# Designing a nanobody against sirohydrochlorin cobaltochelatase

Target, an archaeal sirohydrochlorin cobaltochelatase or one domain of it: MKRGFLLIDRGSREREASEELEIICNAVKAKGDYVFTEYCFLEVEPPYIEDGIAKCLKQDIDHLTIVPYFLYTG

Starting nanobody, numbered sequentially along its chain: QVQLQESGGGLVQAGGSLRLSCAASGTILSIDVMGWYRQAPGKERELVAGITSSGKLYYADSVKGRFTISRDNAKNTVYLQMNSLKPEDTAVYYCAVLKFRPGPVIDAYFYWGQGTQVTVSS

Computed backbone of the complex, before any changes:
Amino acid sequence: MKRGFLLIDRGSREREASEELEIICNAVKAKGDYVFTEYCFLEVEPPYIEDGIAKCLKQDIDHLTIVPYFLYTG
Amino acid sequence: QVQLQESGGGLVQAGGSLRLSCAASGTILSIDVMGWYRQAPGKERELVAGITSSGKLYYADSVKGRFTISRDNAKNTVYLQMNSLKPEDTAVYYCAVLKFRPGPVIDAYFYWGQGTQVTVSS
């Protein structure tokens, strides 16, 4: 089974806000359970949720795990 | 369980058109995304087009302007109108549906049809 991972956070106007998500995605991919990892934002800045979903659909995967990260960081 | 049946494939000359249909049946409470993928021999399966329950459309760059996806929610059927076909479009075309399972982590599973052959001759 080929699995994808999509991390969703709230957007920020600061570019550095996405650096944390990139670190998380890279760490998740390095564990080897996912062939594809991506992040997106609910609002404010791209990539938005629709962009993130579109990227995942373009991969050759059978399963997608979607994590609404903003629910865990409060 | 979701069951998918593709139809409409075949042999066509370059520049021609085909229309694919896929009916979903079985125990279906909701289907979040329906779409078409294709796989040519020796290549990975790739997205051709997708459509969400809200009507959001997704197309591969290679088919934009030539292919049109649509769905009939009453019939749980997705269609792919393929115009201006090229030999590069030759592949087995698979209907796919994606169903989200809500929770603290959302699991989304793909369900696949058996595939229908599309062959575009020059």
């Amino acid at each position: 089974m080929k699995r994808g991972f999509l991390l969703i956070d709230r957007g920020s106007r600061e570019r550095e806000a996405s650096e944390e998500l990139e670190i998380i995605c890279n760490a998740v991919k390095a564990k080897g359970d996912y062939v594809f990892t991506e992040y997106c934002f609910l609002e404010v800045e791209p990539p938005y949720i629709e962009d993130g979903i579109a990227k995942c659909l373009k991969q050759d995967i059978d399963h997608l795990t979607i994590v609404p990260y903003f629910l865990y960081t409060g | 369980q979701v069951q998918l049946q593709e139809s409409g494939g075949g042999l066509v000359q370059a520049g021609g058109s085909l229309r694919l249909s896929c009916a979903a049946s079985g125990t279906i409470l909701s289907i979040d995304v329906m779409g078409w993928y294709r796989q040519a021999p020796g290549k990975e399966r790739e997205l051709v087009a997708g459509i969400t329950s809200s009507g959001k459309l997704y197309y591969a760059d290679s088919v934009k302007g030539r292919f049109t996806i649509s769905r009939d929610n009453a019939k749980n059927t997705v269609y792919l109108q393929m115009n201006s076909l090229k030999p590069e479009d030759t592949a087995v075309y698979y209907c796919a549906v994606l169903k989200f399972r809500p929770g603290p982590v959302i699991d989304a599973y793909f369900y696949w049809g058996q595939g229908t052959q599309v062959t575009v001759s020059s």

The target site comprises a helix (Glu50 to Lys58), a loop (Asp60 to Asp62), a strand (His63 to Val67) and Tyr72. The binder's CDR2 and framework face the helix, while CDR3 pairs with the strand through backbone hydrogen bonds.

All structures here are predicted, and every verdict on binding is computed from them rather than measured. Each mutant is built from, and compared with, the incumbent, the best design so far. Substitutions are always in the binder.

## Along the strand and helix

Problem: CDR3 residues Val105 and Tyr109 touch target Val67 and His63, respectively, while Phe110 covers target Leu57 and Ile61 to His63. What do V105Y, Y109L and F110I do together?

Solution: The mutant ranks far worse, with no reliable pose. Losing two aromatic rings may weaken the packing, though no substitution is tested alone.

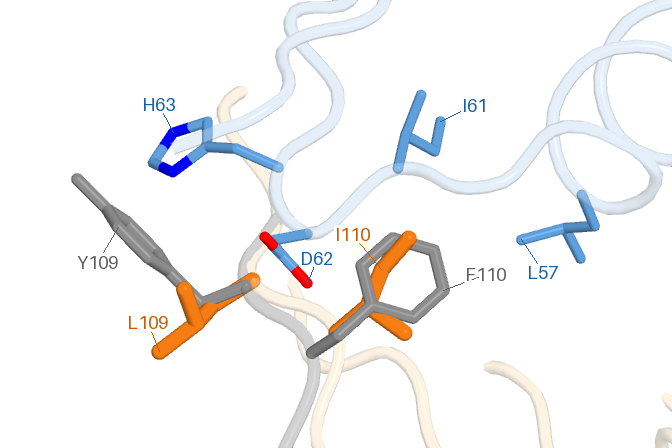
F110I and Y109L near target Leu57 and Ile61 to His63, with old side chains gray, new ones orange and target residues blue. Each close-up shows one of several predicted models, with close polar atoms joined by dashes; some don't hold up in repeat predictions, and the text doesn't count them.

Problem: Binder Val33 grazes target Leu57, Tyr58 rests on target Ala54 and Leu57, and Ala108 pairs with target Leu64. How do V33A, Y58Q and A108L fare?

Solution: Binding is less likely, by the model, and placement is uncertain. Less nonpolar surface against the helix is one possible cause.

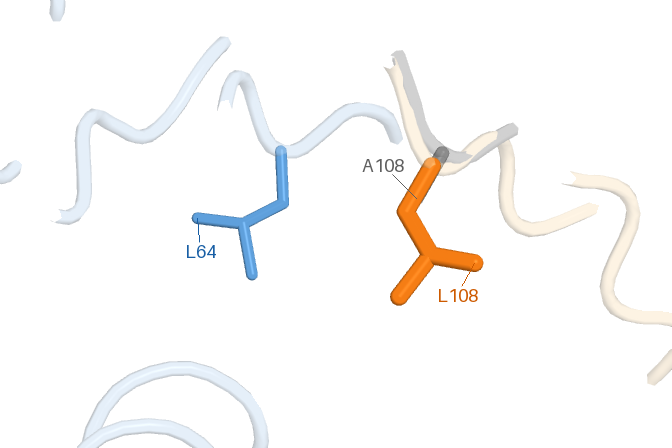
A108L beside target Leu64.

Problem: Binder Lys56 lies against target Glu50, and Asp107 and Tyr109 against target His63, with Asp107 hydrogen-bonding to it. What follows from K56N, D107S and Y109W?

Solution: This mutant ranks worse. Without a dependable pose the cause is unclear, though Asn56 gives up a positive charge beside an acid.

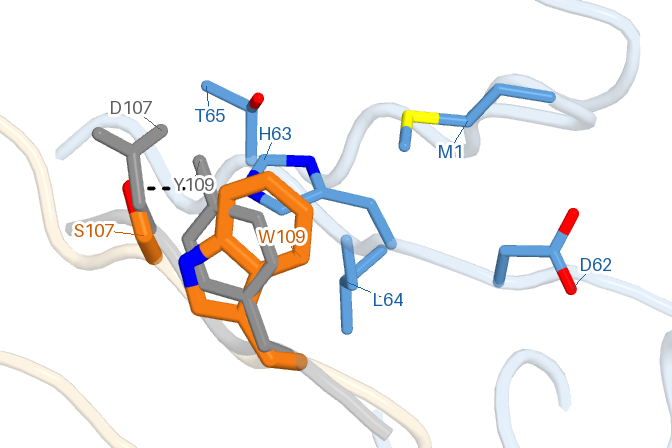
Y109W and D107S near target Asp62 to Thr65.

Problem: Binder Ile106 meets target Ile66 through both backbone and side chain. What does I106T alone do?

Solution: It ranks worse. Threonine keeps both contacts, but binder Val105 loses target Val67. A polar hydroxyl probably suits this hydrophobic neighbor poorly.

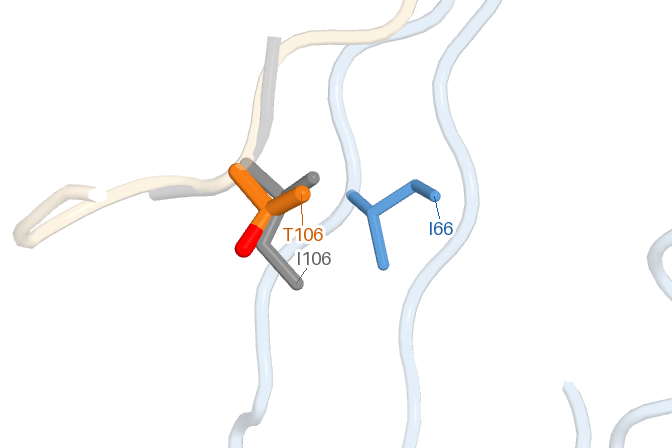
I106T beside target Ile66.

Problem: K56S, F100I and D107E alter binder residues that respectively touch target Glu50, brush Ile66 and hydrogen-bond to His63. What is the result?

Solution: The model finds binding far less likely and settles on no pose. The positive charge at 56 is gone again, but any of the three could be responsible.

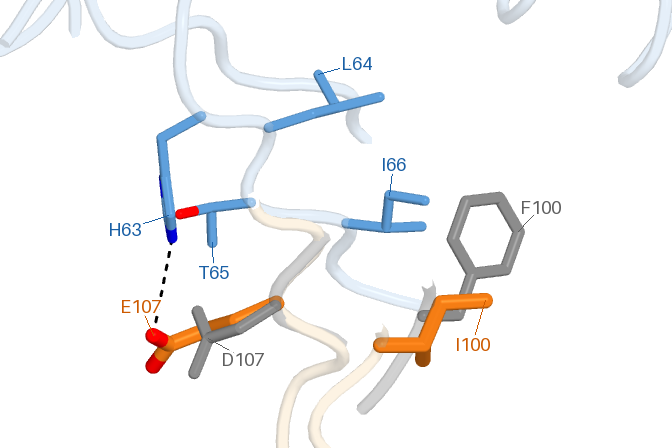
D107E and F100I near target His63 to Ile66.

Problem: What if the binder's Lys56, lying against target Glu50, changes alone through K56R?

Solution: The ranking holds level, so the starting design remains the incumbent. Arginine forms a salt bridge with target Glu50, perhaps adding little because lysine already supplies the charge.

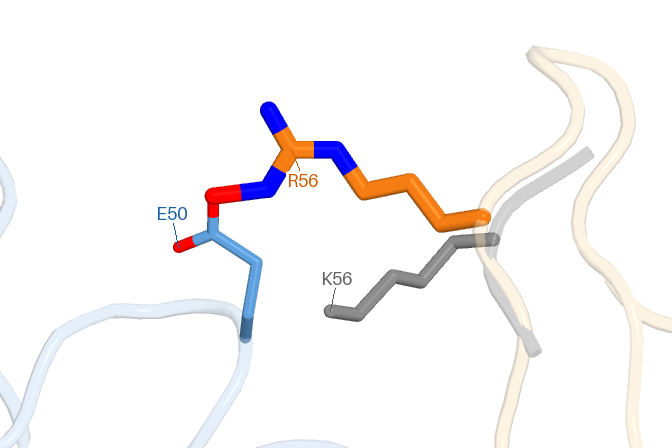
K56R beside target Glu50.

Problem: Binder Tyr58 lies on the target helix, Tyr109 on target His63, and Phe110 across helix and loop. How do Y58W, Y109P and F110T compare?

Solution: They rank worse and yield no trustworthy pose. Proline may distort CDR3, and threonine offers much less hydrophobic surface than phenylalanine.

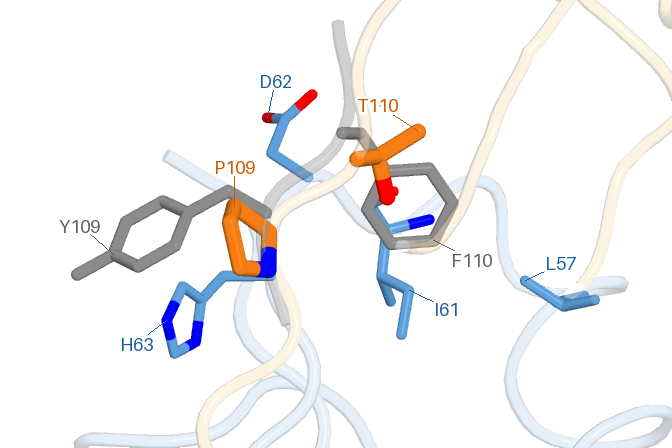
F110T and Y109P near target Leu57 and Ile61 to His63.

Problem: Binder Ile106, Asp107, Ala108 and Phe110 line the target from Ile66 back to Asp62. What happens with I106F, D107R, A108P and F110S?

Solution: The mutant ranks far worse and cannot be placed with confidence. Proline lacks a backbone NH, so it may disrupt pairing with target Leu64, although the other three confound this reading.

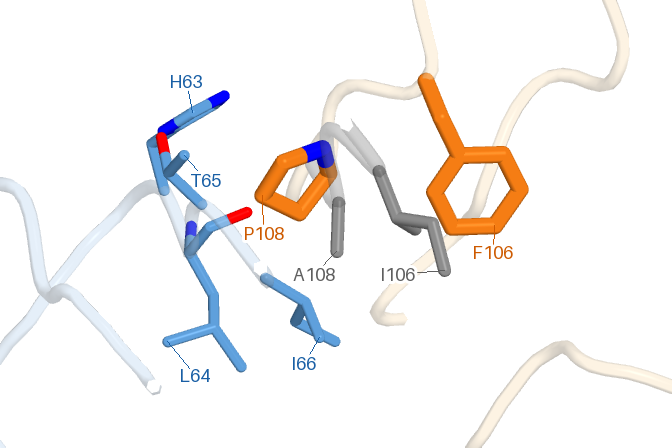
I106F and A108P, laid onto the earlier design's pose, near target His63 to Ile66.

## CDR2 and the middle of CDR3

Problem: Binder Thr52 has no stable contact, Lys56 and Tyr58 touch the target helix, and Pro104's backbone hydrogen-bonds to target Tyr72. What comes of T52F, K56R, Y58V and P104F?

Solution: The mutant ranks better and becomes the incumbent. Phe52 spreads over target Glu50, Ile53, Ala54 and Leu57, Arg56 forms a salt bridge with target Asp51, Val58 retains target Ala54, and Phe104 packs against target Tyr72. Binder Ser54 also gains a hydrogen bond to target Glu50, and Phe100 reaches target Ile53. Broader coverage of the helix plausibly helps, but the credit cannot be divided.

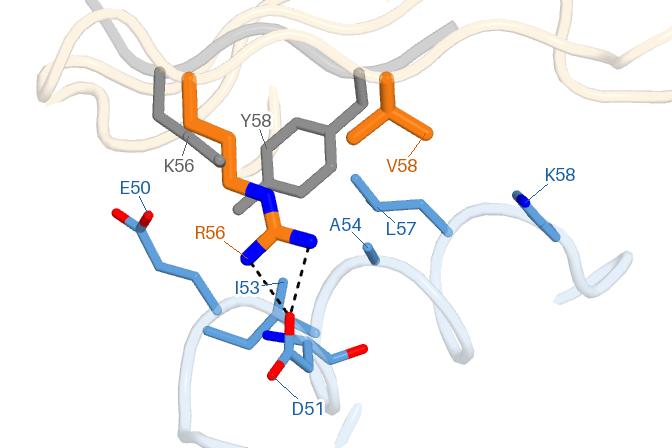
Y58V and K56R near target Glu50, Asp51, Ala54 and Leu57.

Problem: Binder Phe52 and Ser54 now engage the helix, Phe104 target Tyr72, and Val105 target Thr65. Where do F52H, S54H, F104Y and V105I leave the design?

Solution: It is far less likely to bind, by the model, and has no convincing pose. Two polar histidine rings may fit the helix badly.

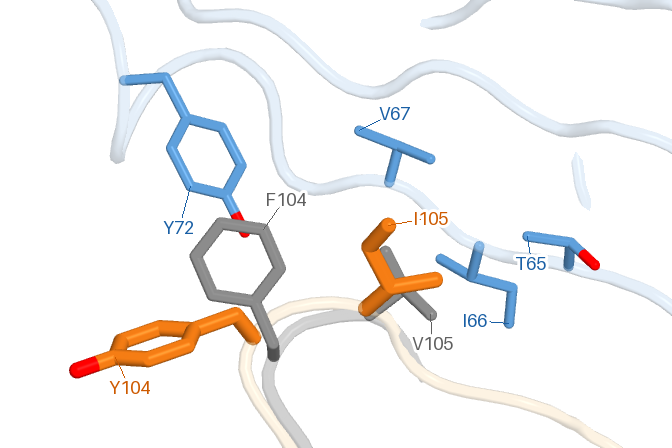
V105I and F104Y near target Thr65 to Val67 and Tyr72.

Problem: F52N and R56N replace helix contacts, while A108W and F110W replace residues paired with target Leu64 and Asp62. What is their effect?

Solution: The ranking is far worse. Both tryptophans keep the backbone bonds and pack against the strand, but neither asparagine holds the target, and binder Ser54 and Phe100 release the helix. Added strand packing apparently does not compensate.

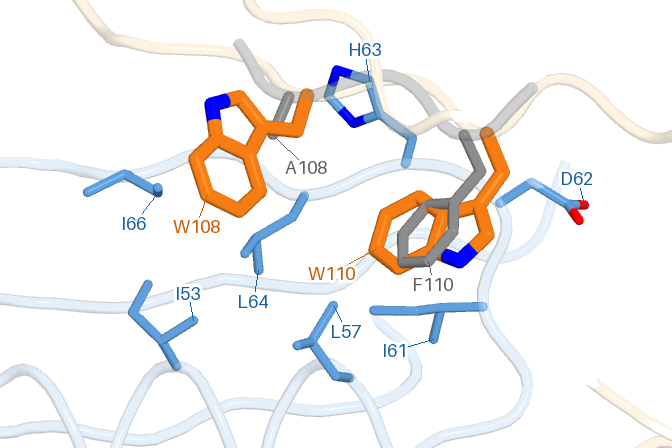
F110W and A108W near target Leu57, Ile61 to Leu64 and Ile66.

Problem: Binder Val105, Ile106 and Asp107 contact target Thr65, Ile66 and His63, respectively. How do V105I, I106V and D107H perform?

Solution: The ranking scarcely moves. Ile105 touches target Val67, and the other two preserve their contacts. Valine resembles threonine in shape, so its tolerance here suggests that position 106 favors nonpolar character.

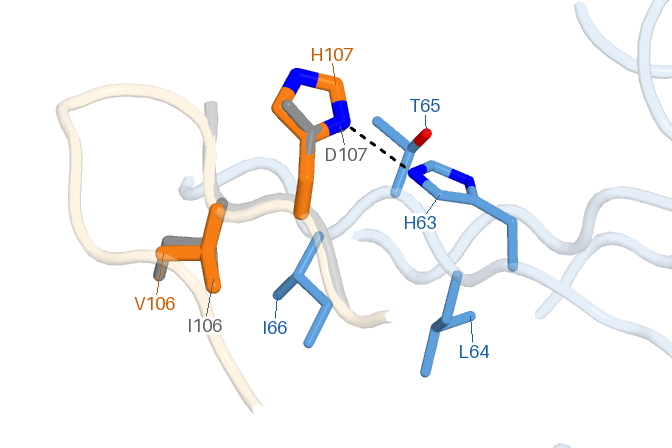
I106V and D107H along target His63 to Ile66.

Problem: Binder Phe52 and Arg56 hold the helix, and Ile106 holds target Ile66. What do F52P, R56V and I106M bring?

Solution: The mutant ranks worse. Pro52 only skims target Ile53, Val56 has no lasting contact, and Met106 keeps just its backbone bond. Lost packing on both helix and strand is a likely cause.

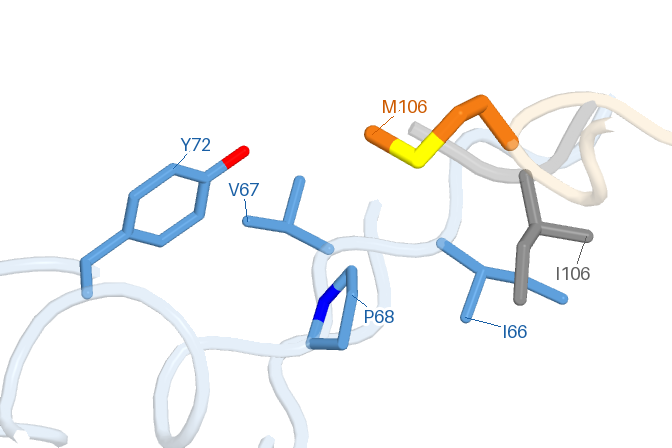
I106M near target Ile66 to Pro68 and Tyr72.

## CDR1 and the CDR3 loop

Problem: The binder's Leu29 and Leu57 make no regular contact, whereas Phe104 leans on target Tyr72. What do L29S, L57T and F104P change?

Solution: The mutant ties with the incumbent. Ser29 and Thr57 stay clear, and Pro104 only grazes target Pro68 and Tyr72, suggesting that the ring at 104 is dispensable.

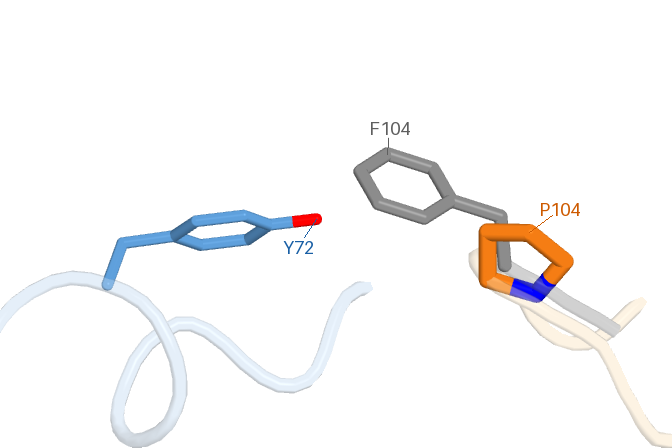
F104P beside target Tyr72.

Problem: Binder Phe100 touches target Ile53 and Ile66, Arg101 has no steady partner, and Asp107 hydrogen-bonds to target His63. What about F100P, R101Y and D107S?

Solution: Binding becomes more likely, by the model, and this is the new incumbent. Ser107 retains target His63, while Pro100 and Tyr101 make no stable contact. The contacts do not explain the gain; proline might stiffen the loop.

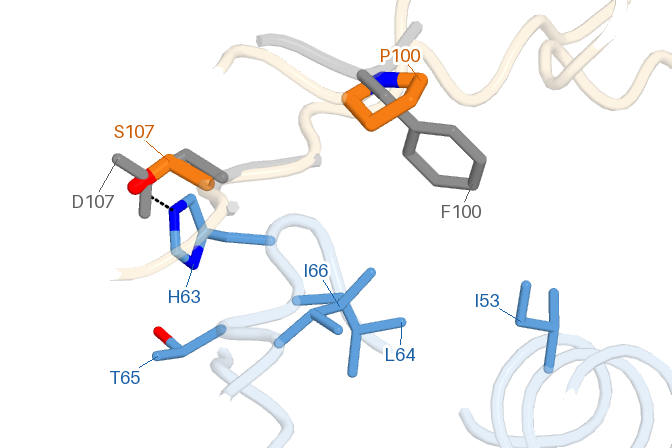
D107S and F100P near target Ile53 and His63 to Ile66.

Problem: In CDR1, Asp32 has no consistent target contact. What does D32E do?

Solution: It ranks better and is carried forward. Glu32 sits near target Glu50, a pairing of like charges that does not account for the improvement.

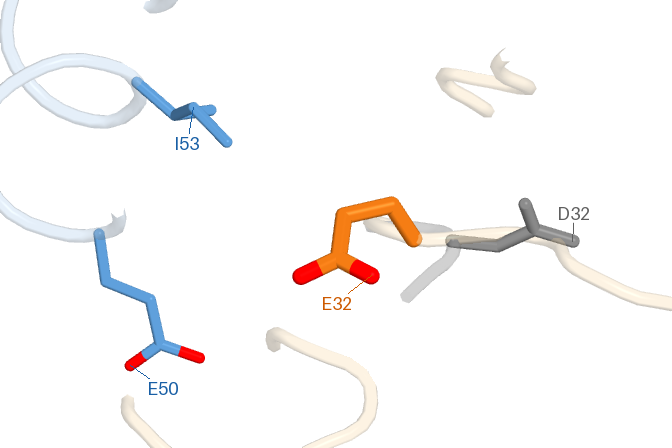
D32E near target Glu50 and Ile53.

Problem: Binder Ile31 and Ser53 lack steady contacts, and Val105 touches target Thr65 and Val67. How do I31S, S53G and V105I rank?

Solution: They come out about even with the incumbent. Ile105 keeps target Val67 and the other two remain unengaged, so these positions seem tolerant of modest changes.

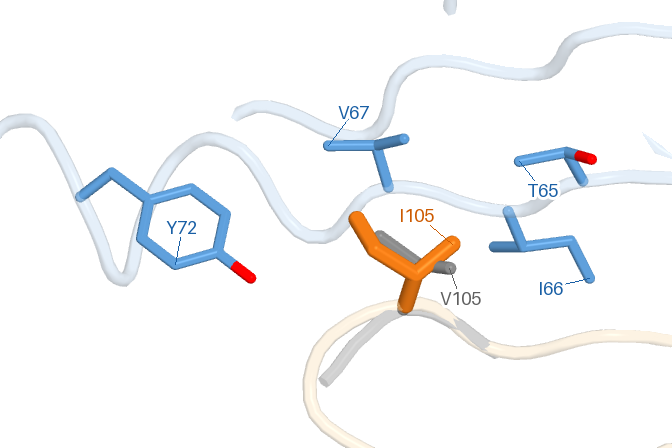
V105I near target Thr65 to Val67 and Tyr72.

Problem: Binder Val33 rests on target Leu57, Phe104 on target Tyr72, and Ala108 pairs with target Leu64. What results from V33F, F104M and A108F?

Solution: The mutant ranks far worse. Phe33 keeps target Leu57, Met104 loses target Tyr72, and Phe108 adds packing on target Leu64 and Ile66. Since an earlier mutant tolerates losing the ring at 104, crowding at 33 or 108 is the likelier cause.

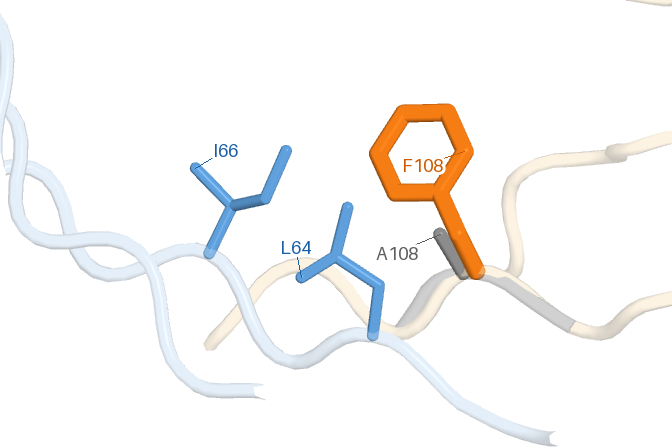
A108F against target Leu64 and Ile66.

Problem: Binder Pro102 makes no persistent target contact. Does P102Y matter?

Solution: The ranking is essentially unchanged. Tyr102 also stays off the target, probably explaining the indifference, although binder Val105 loses target Val67.

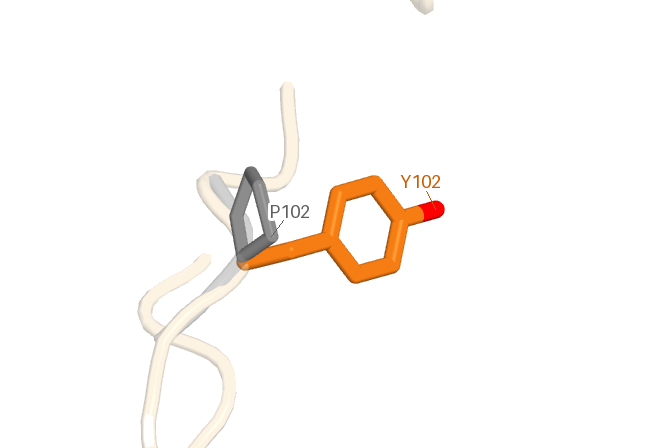
P102Y, with no target residue close enough to draw.

## What the target asks of a binder

The best design carries D32E, T52F, K56R, Y58V, F100P, R101Y, P104F and D107S. It ranks far better than the start, with a confidently predicted interface.

Final sequence: QVQLQESGGGLVQAGGSLRLSCAASGTILSIEVMGWYRQAPGKERELVAGIFSSGRLVYADSVKGRFTISRDNAKNTVYLQMNSLKPEDTAVYYCAVLKPYPGFVISAYFYWGQGTQVTVSS

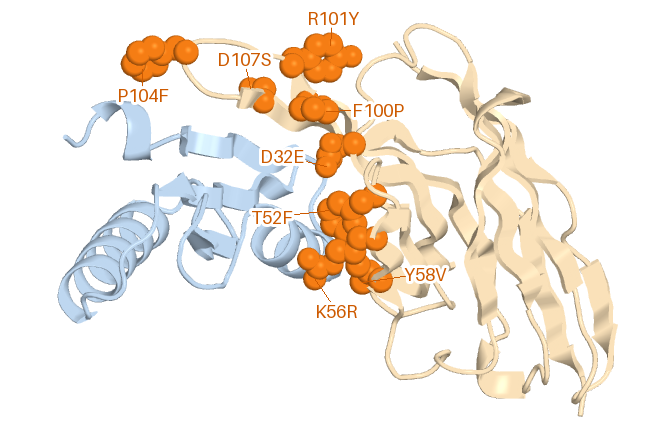
The final complex, with the target pale blue, the binder pale orange and side chains that differ from the start as orange spheres.

The predictions favor a binder that holds both helix and strand. On the target helix, they favor an aromatic ring at binder position 52 over Ile53, Ala54 and Leu57, with Ser54 and a positive residue at 56 facing the target's Glu50 and Asp51. The framework adds Tyr37 and Leu47 on that helix, and Arg45 and Trp112 on the acidic loop.

Along the strand, they favor backbone pairing from binder positions 106, 108 and 110, with isoleucine or valine at 106, alanine at 108, and phenylalanine at 110. Glutamate outranks aspartate at 32 for unexplained reasons, while 102, 104, 105 and 107 allow some variety.

The clearest thing to avoid is polar threonine at 106. Bulk or proline at 108, and replacement of Phe52, Tyr109 or Phe110, also accompany worse predictions, though only in mutants with several substitutions.